The binder covers a patch of β-strands and adjoining loops on a C-type lysozyme inhibitor domain-containing protein from Erythrobacteraceae. This surface mixes aromatic rings with acidic side chains, and the binder, a 64-residue miniprotein, meets it with two helices and the loop between them.

Target sequence: MTLIGCSSDPVEDNSTANESSPANEIPKKFHGVFDNSEAGCSFRYSDGRLTIYKDSIVFYESAGDVTGDVVREGDNRIQVSLNMQGEGDTWTDYRSYELSEDGQKLTIKTEDYEFEKIRCP

Starting binder: VNEEIDEEALERYLSKTFSLRELKVLLEIVIHLLDRGPGRKTMRYLRIIFKVIKRVIKEKEEQQ

The predicted pose of the binder on its target:
Amino acid sequence: MTLIGCSSDPVEDNSTANESSPANEIPKKFHGVFDNSEAGCSFRYSDGRLTIYKDSIVFYESAGDVTGDVVREGDNRIQVSLNMQGEGDTWTDYRSYELSEDGQKLTIKTEDYEFEKIRCP
Amino acid sequence: VNEEIDEEALERYLSKTFSLRELKVLLEIVIHLLDRGPGRKTMRYLRIIFKVIKRVIKEKEEQQ
């Protein structure tokens, strides 16, 4: 017995498309809370905490809004220009952020120095 | 009036006053202060201090 005319198109899952953030937004993989240690991550008032959003980065004593385009350098590194505010002042800062392959370590580079942080749960 | 840090004087002071181990501790303290995201004036001073401490550490390591 032959069944003819059953057109079963498999539903393609379009979730495999590469999602890209808008050029002026920090990619989702960088979003989250980072700190210097697991103890810092668990401490409500940790002064090593850094929080990355799509359009801003928050430090203990300051915060910066993304300005202009986020420069992507491969899959795991970006350069960001920030309009900073803190302690009653404003300025512009430039930072490079790099994720480890597993996304659990963040390297932050400035002109003169760098930090390494872990992702908080 | 210029309120800039005298980097040469700071370098000589650090080199004469602190051991390599002590300078590394001072560097970690400065890194911690930078990491807090302080304001513009504080950041500028800390960047200079960081640069000078790193330089003295490098020189002491090369002289071992």

All structures and outcomes here are computed, with each predicted complex judged at its interface, and none is measured.

At the start, binder helix 2 lays Ile31 and Leu34 against target Phe115 and Tyr113, respectively, while its Arg36 pairs with target Asp47 and Glu61. From helix 3, Arg40 reaches target Asp89 and Trp91, and Phe50 rests on target Asp112 and Tyr113. Each mutant is compared with the baseline, the best design so far.

D35Y+R47K is predicted to diminish binding. In helix 2, Asp35 forms a salt bridge with target Lys117, hydrogen-bonds to target Asn36 and lies against target Phe115, whereas Arg47 in helix 3 only grazes the target. Tyrosine gives up the charge pair and adds bulk, but the mutant cannot be placed reliably, so the cause is uncertain.

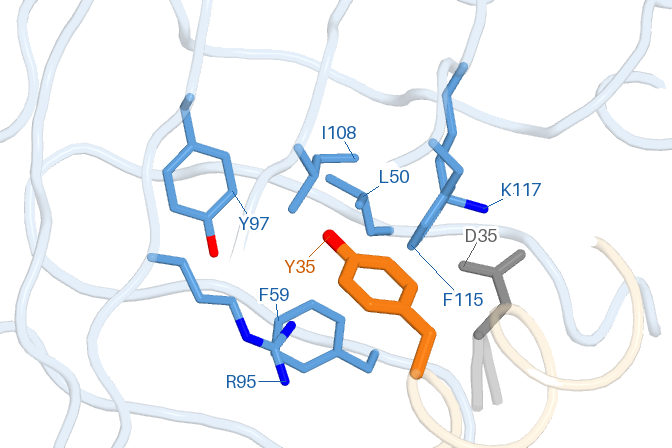
D35Y near target Phe115 and Lys117, with the old side chain gray, the new one orange and target residues blue. Dashes in these pictures mark polar contacts in a single prediction; the text follows the consensus of the predictions, so the two can differ.

L34F+P38R is inferior by the score. A ring replaces the leucine against target Tyr113, and a long cation replaces a loop proline that skims target Glu61 and Trp91. Crowding or a looser loop could be responsible, though no dependable model shows either.

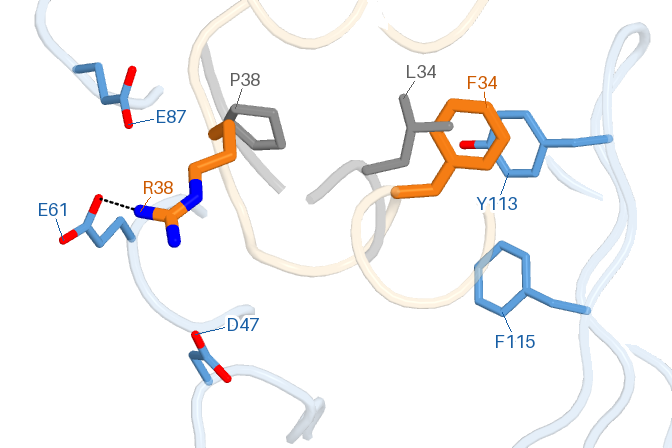
L34F+P38R among target Glu61, Glu87, Tyr113 and Phe115.

For D35Y+P38Y, the prediction is diminished binding, with the binder's position unresolved. Both mutants carrying Tyr35 have lost ground, which suggests that this ring is a poor substitute for the aspartate, although neither tests it alone.

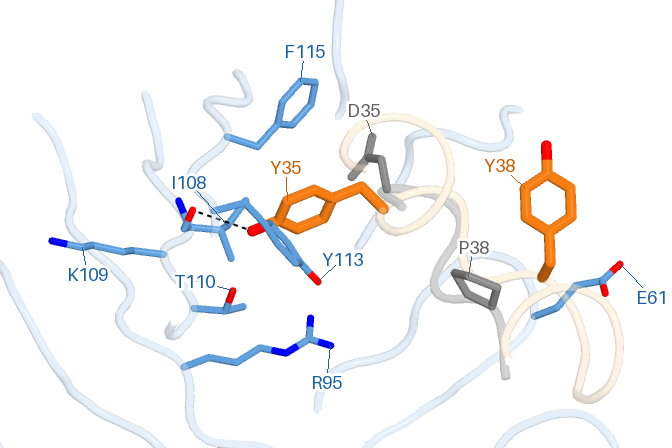
D35Y+P38Y with target Glu61, Arg95, Tyr113 and Phe115.

P38R+G39H+R40N scores as inferior. It replaces two loop residues at the fringe of the interface and removes the arginine that pairs with target Asp89 and covers Trp91. Neutral asparagine cannot form that salt bridge, but the modelled arrangement is too uncertain to assign blame.

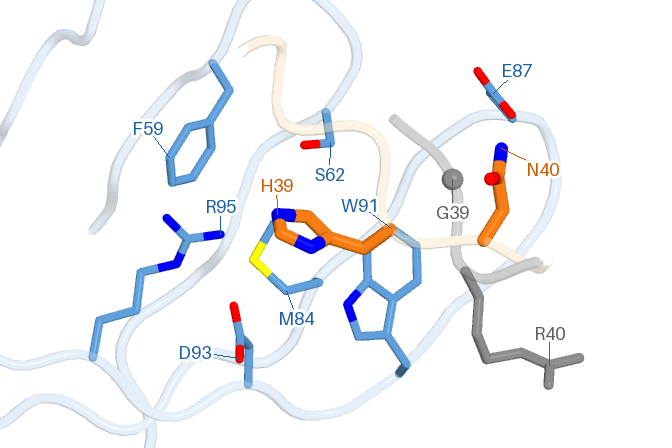
G39H and R40N, laid onto the earlier design's pose, near target Glu87 and Trp91.

E4P leaves predicted binding essentially unchanged. Neither residue makes steady contact with the target from this loop near the binder's N-terminus, and the baseline stays.

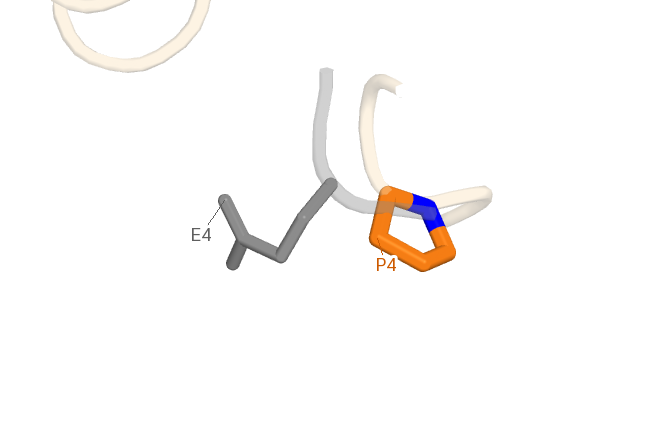
E4P, with no target residue close enough to be drawn.

D35N+T42R is about level by the score and is not kept. Asparagine preserves the shape of Asp35 without its charge, and arginine replaces a helix 3 threonine that brushes target Glu87. The bridge to target Lys117 may be dispensable, but the placement is doubtful and the changes could offset each other.

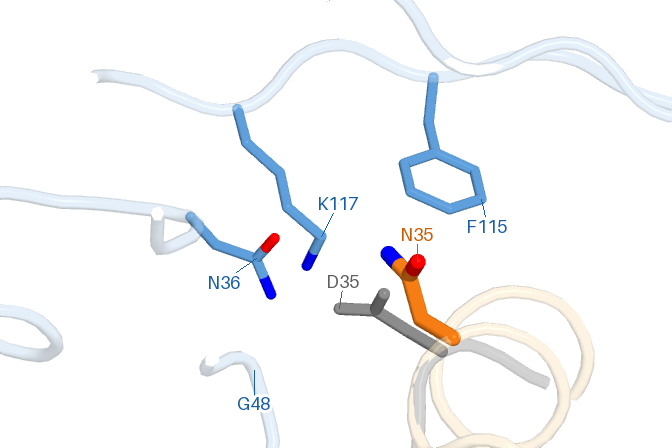
D35N beside target Asn36, Phe115 and Lys117.

F50M is predicted to boost binding and becomes the baseline. Phenylalanine contacts target Asp112 and Tyr113, while methionine keeps only Asp112. Binder Lys54 gains a hydrogen bond to the Asp112 backbone, and binder Asp35 loses its bond to target Asn36. A flexible chain may let helix 3 settle better than a rigid ring does.

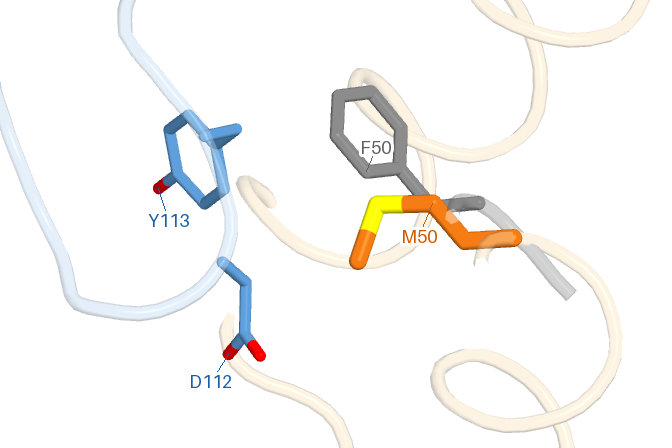
F50M next to target Asp112 and Tyr113.

D35L+T42R+R47K is superior by the score, and all three changes carry forward. Leu35 trades the bridge to target Lys117 for packing against Tyr113 and Phe115, a natural match for a hydrocarbon side chain. Arg42 forms salt bridges with target Glu61 and Glu87, and Lys47 maintains the one that Arg47 makes with target Asp112 in the baseline. Binder Gly39 loses a backbone hydrogen bond to Glu87. The new packing and charge pairs may both contribute.

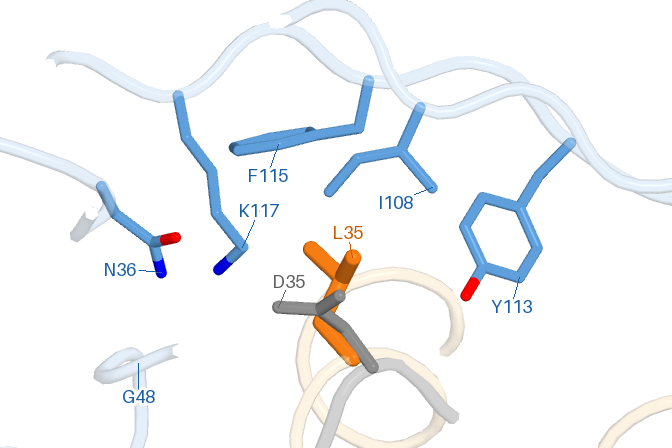
D35L among target Ile108, Tyr113, Phe115 and Lys117.

With L34F+K47D, predicted binding diminishes sharply. Aspartate puts a negative charge where lysine pairs with target Asp112, and phenylalanine again replaces the leucine on target Tyr113. Repulsion is a plausible cause, but no trustworthy structure emerges to support it.

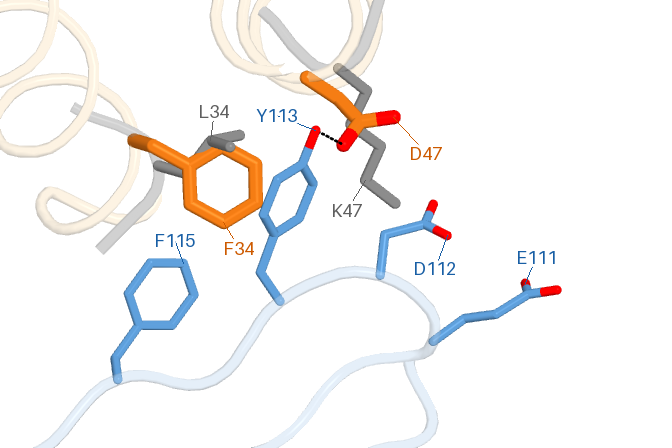
L34F+K47D near target Glu111, Asp112, Tyr113 and Phe115.

R40P+M50L is predicted to boost binding and takes over as the baseline. Pro40 still packs against target Asp89 and Trp91, without the salt bridge. Proline often suits the start of a helix, and its ring can lie against tryptophan. Leu50 contacts target Asp112 and Tyr113, as Met50 does by this stage. The contacts alone do not explain the gain or divide the credit.

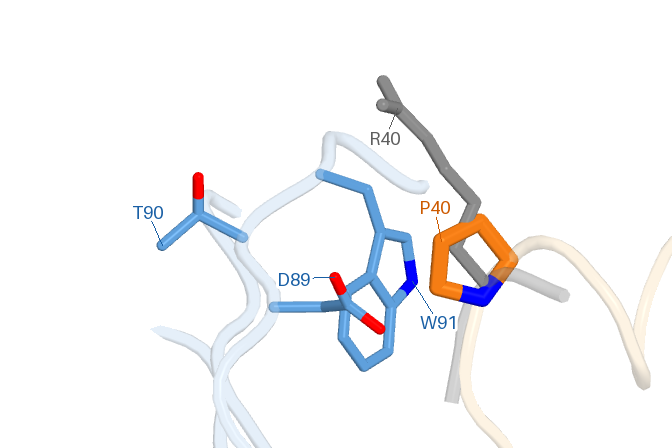
R40P beside target Asp89, Thr90 and Trp91.

L34M+L35F+G37L is far inferior by the score. Met34 stays on target Tyr113, but Phe35 leaves Tyr113 and Phe115 for a site including target Phe59 and Ile108. In the loop, Leu37 keeps glycine's backbone bond to target Ser62 and adds packing against Phe59 and Met84. Meanwhile, binder Arg36 loses its backbone hydrogen bonds with target Tyr60 and Glu61. The added bulk seems to displace this segment, at a cost the new contacts do not repay.

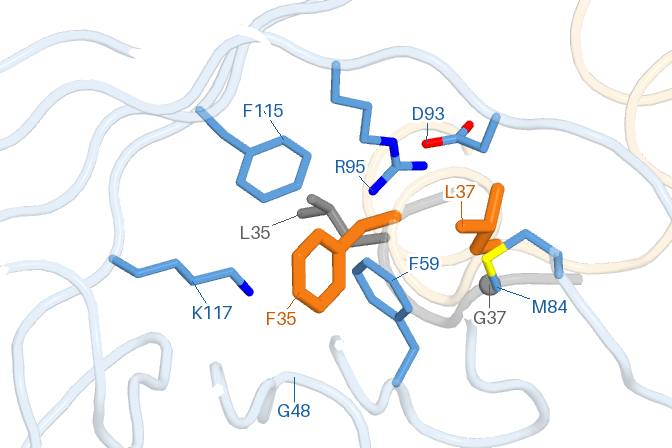
L35F and G37L among target Phe59, Met84, Arg95 and Phe115.

The score rates V1N+H32K superior, so both changes enter the baseline. Position 1 has no steady target contact before or after. In helix 2, His32 by now only grazes target Asn36, whereas Lys32 lies against target Phe115. Lysine's long hydrocarbon stem suits an aromatic face, making it the likelier contributor, though it is not tested alone.

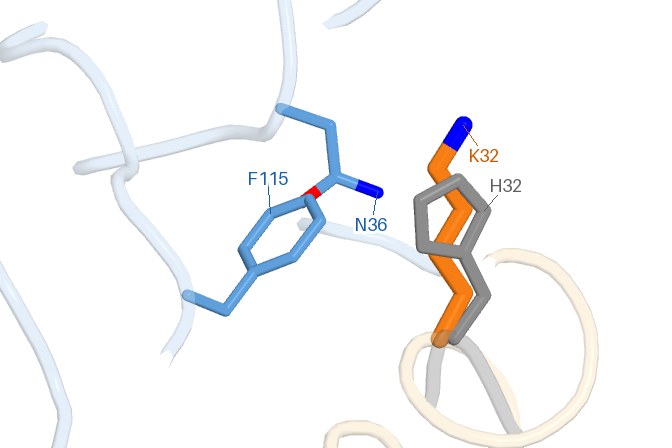
H32K beside target Asn36 and Phe115.

I31D+L35Q+R36M is expected to diminish binding greatly. Asp31 hydrogen-bonds to target Tyr113 in place of isoleucine's packing on Tyr113 and Phe115. Gln35 keeps Phe115 and hydrogen-bonds to target Lys117, but gives up leucine's contacts with Ile108 and Tyr113. Met36 forfeits the salt bridges to target Asp47 and Glu61 and the backbone bond to Tyr60. Binder Lys32 leaves Phe115 to pair with Asp47, and Pro40 and Leu50 also lose packing. The new polar bonds apparently cannot replace what is lost.

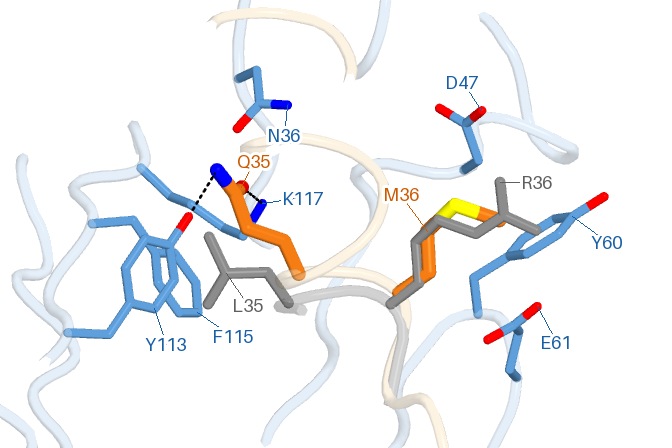
L35Q and R36M with target Asp47, Tyr60, Glu61, Phe115 and Lys117.

L35M+L50D comes out markedly inferior by the score, with no convincing fit to the target. Methionine replaces a leucine nestled among target Ile108, Tyr113, Phe115 and Lys117. Aspartate brings negative charge toward target Asp112 in place of a nonpolar contact, which is chemically the more suspect change.

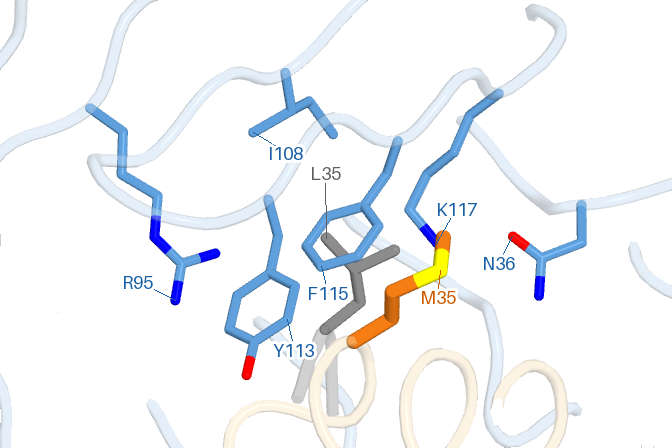
L35M among target Ile108, Tyr113, Phe115 and Lys117.

A steep drop in predicted binding follows L35F+P40F. Large rings replace the leucine on target Tyr113 and Phe115 and the proline on Trp91. They may be too big for these sites, though the binder's location is too uncertain to tell.

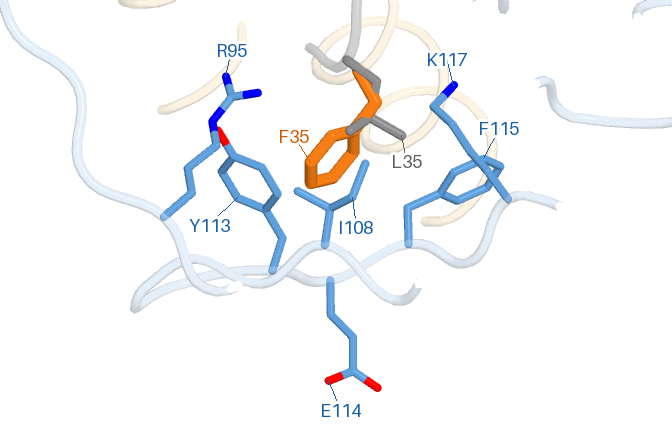
L35F near target Ile108, Tyr113 and Phe115.

L34A+L35I is inferior by the score. Ala34 still touches target Tyr113, and Ile35 retains Tyr113 and Phe115 but no longer reaches Ile108 or Lys117. Binder Leu50 also slips off Tyr113, while Lys47 gains a salt bridge with target Glu111. Shortening one side chain and moving the other's branch probably leaves the patch less well filled.

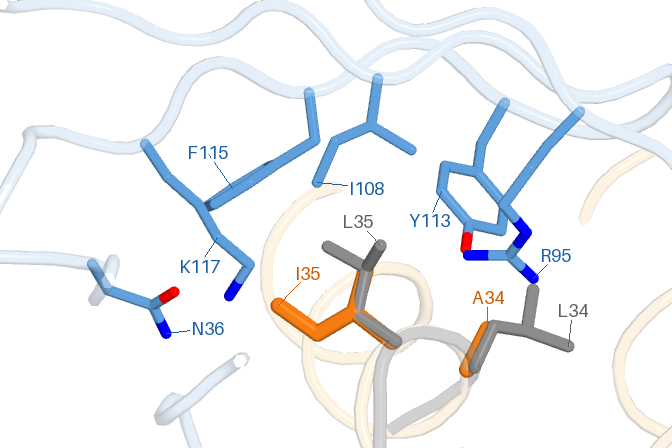
L34A+L35I with target Ile108, Tyr113, Phe115 and Lys117.

L34Y+R42E is predicted to diminish binding substantially. Tyrosine puts a ring where leucine meets target Tyr113, and glutamate reverses the charge that pairs with target Glu61. Crowding and repulsion are both possible, but the prediction settles on no reliable complex.

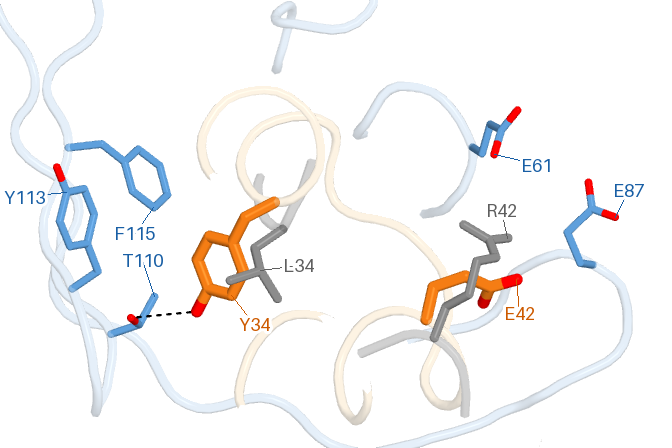
L34Y+R42E near target Glu61, Glu87, Tyr113 and Phe115.

The best design overall carries V1N+H32K+D35L+R40P+T42R+R47K+F50L. It is far superior to the starting binder by the score, and its interface is predicted with confidence.

Final binder: NNEEIDEEALERYLSKTFSLRELKVLLEIVIKLLLRGPGPKRMRYLKIILKVIKRVIKEKEEQQ

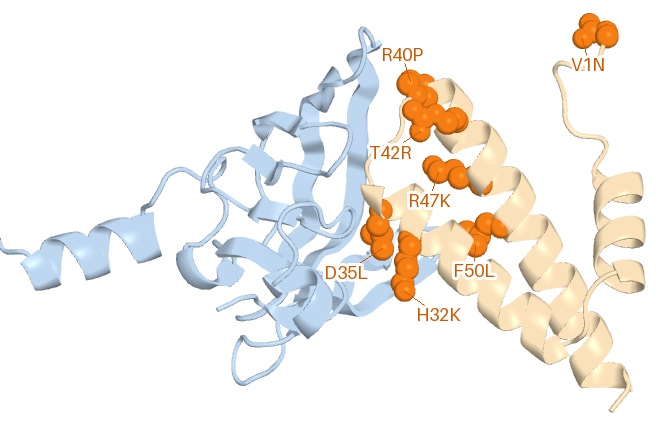
The final complex, with the target pale blue, the binder pale orange and the side chains that differ from the start as orange spheres.

For this target, the predictions favor medium-sized aliphatic side chains over Tyr113 and Phe115: binder Ile31, Leu34, Leu35 and Leu50, flanked by the stem of Lys32. They favor positive charge toward the acidic residues, with binder Arg36 at target Asp47 and Glu61, Arg42 at Glu61 and Lys47 at Asp112, whose backbone also bonds to binder Lys54. Between the helices, the favored arrangement keeps the backbones of binder Arg36 and Gly37 bonded to the target loop from Tyr60 to Ser62, with a compact Pro40 against target Trp91.

The predictions argue against aromatic rings at binder positions 34, 35 and 40, bulk at 37, loss of the charge at 36, and acids at 31, 42, 47 and 50. These warnings come from combined changes, often with uncertain structures, so they are firmer as a pattern than for any single residue.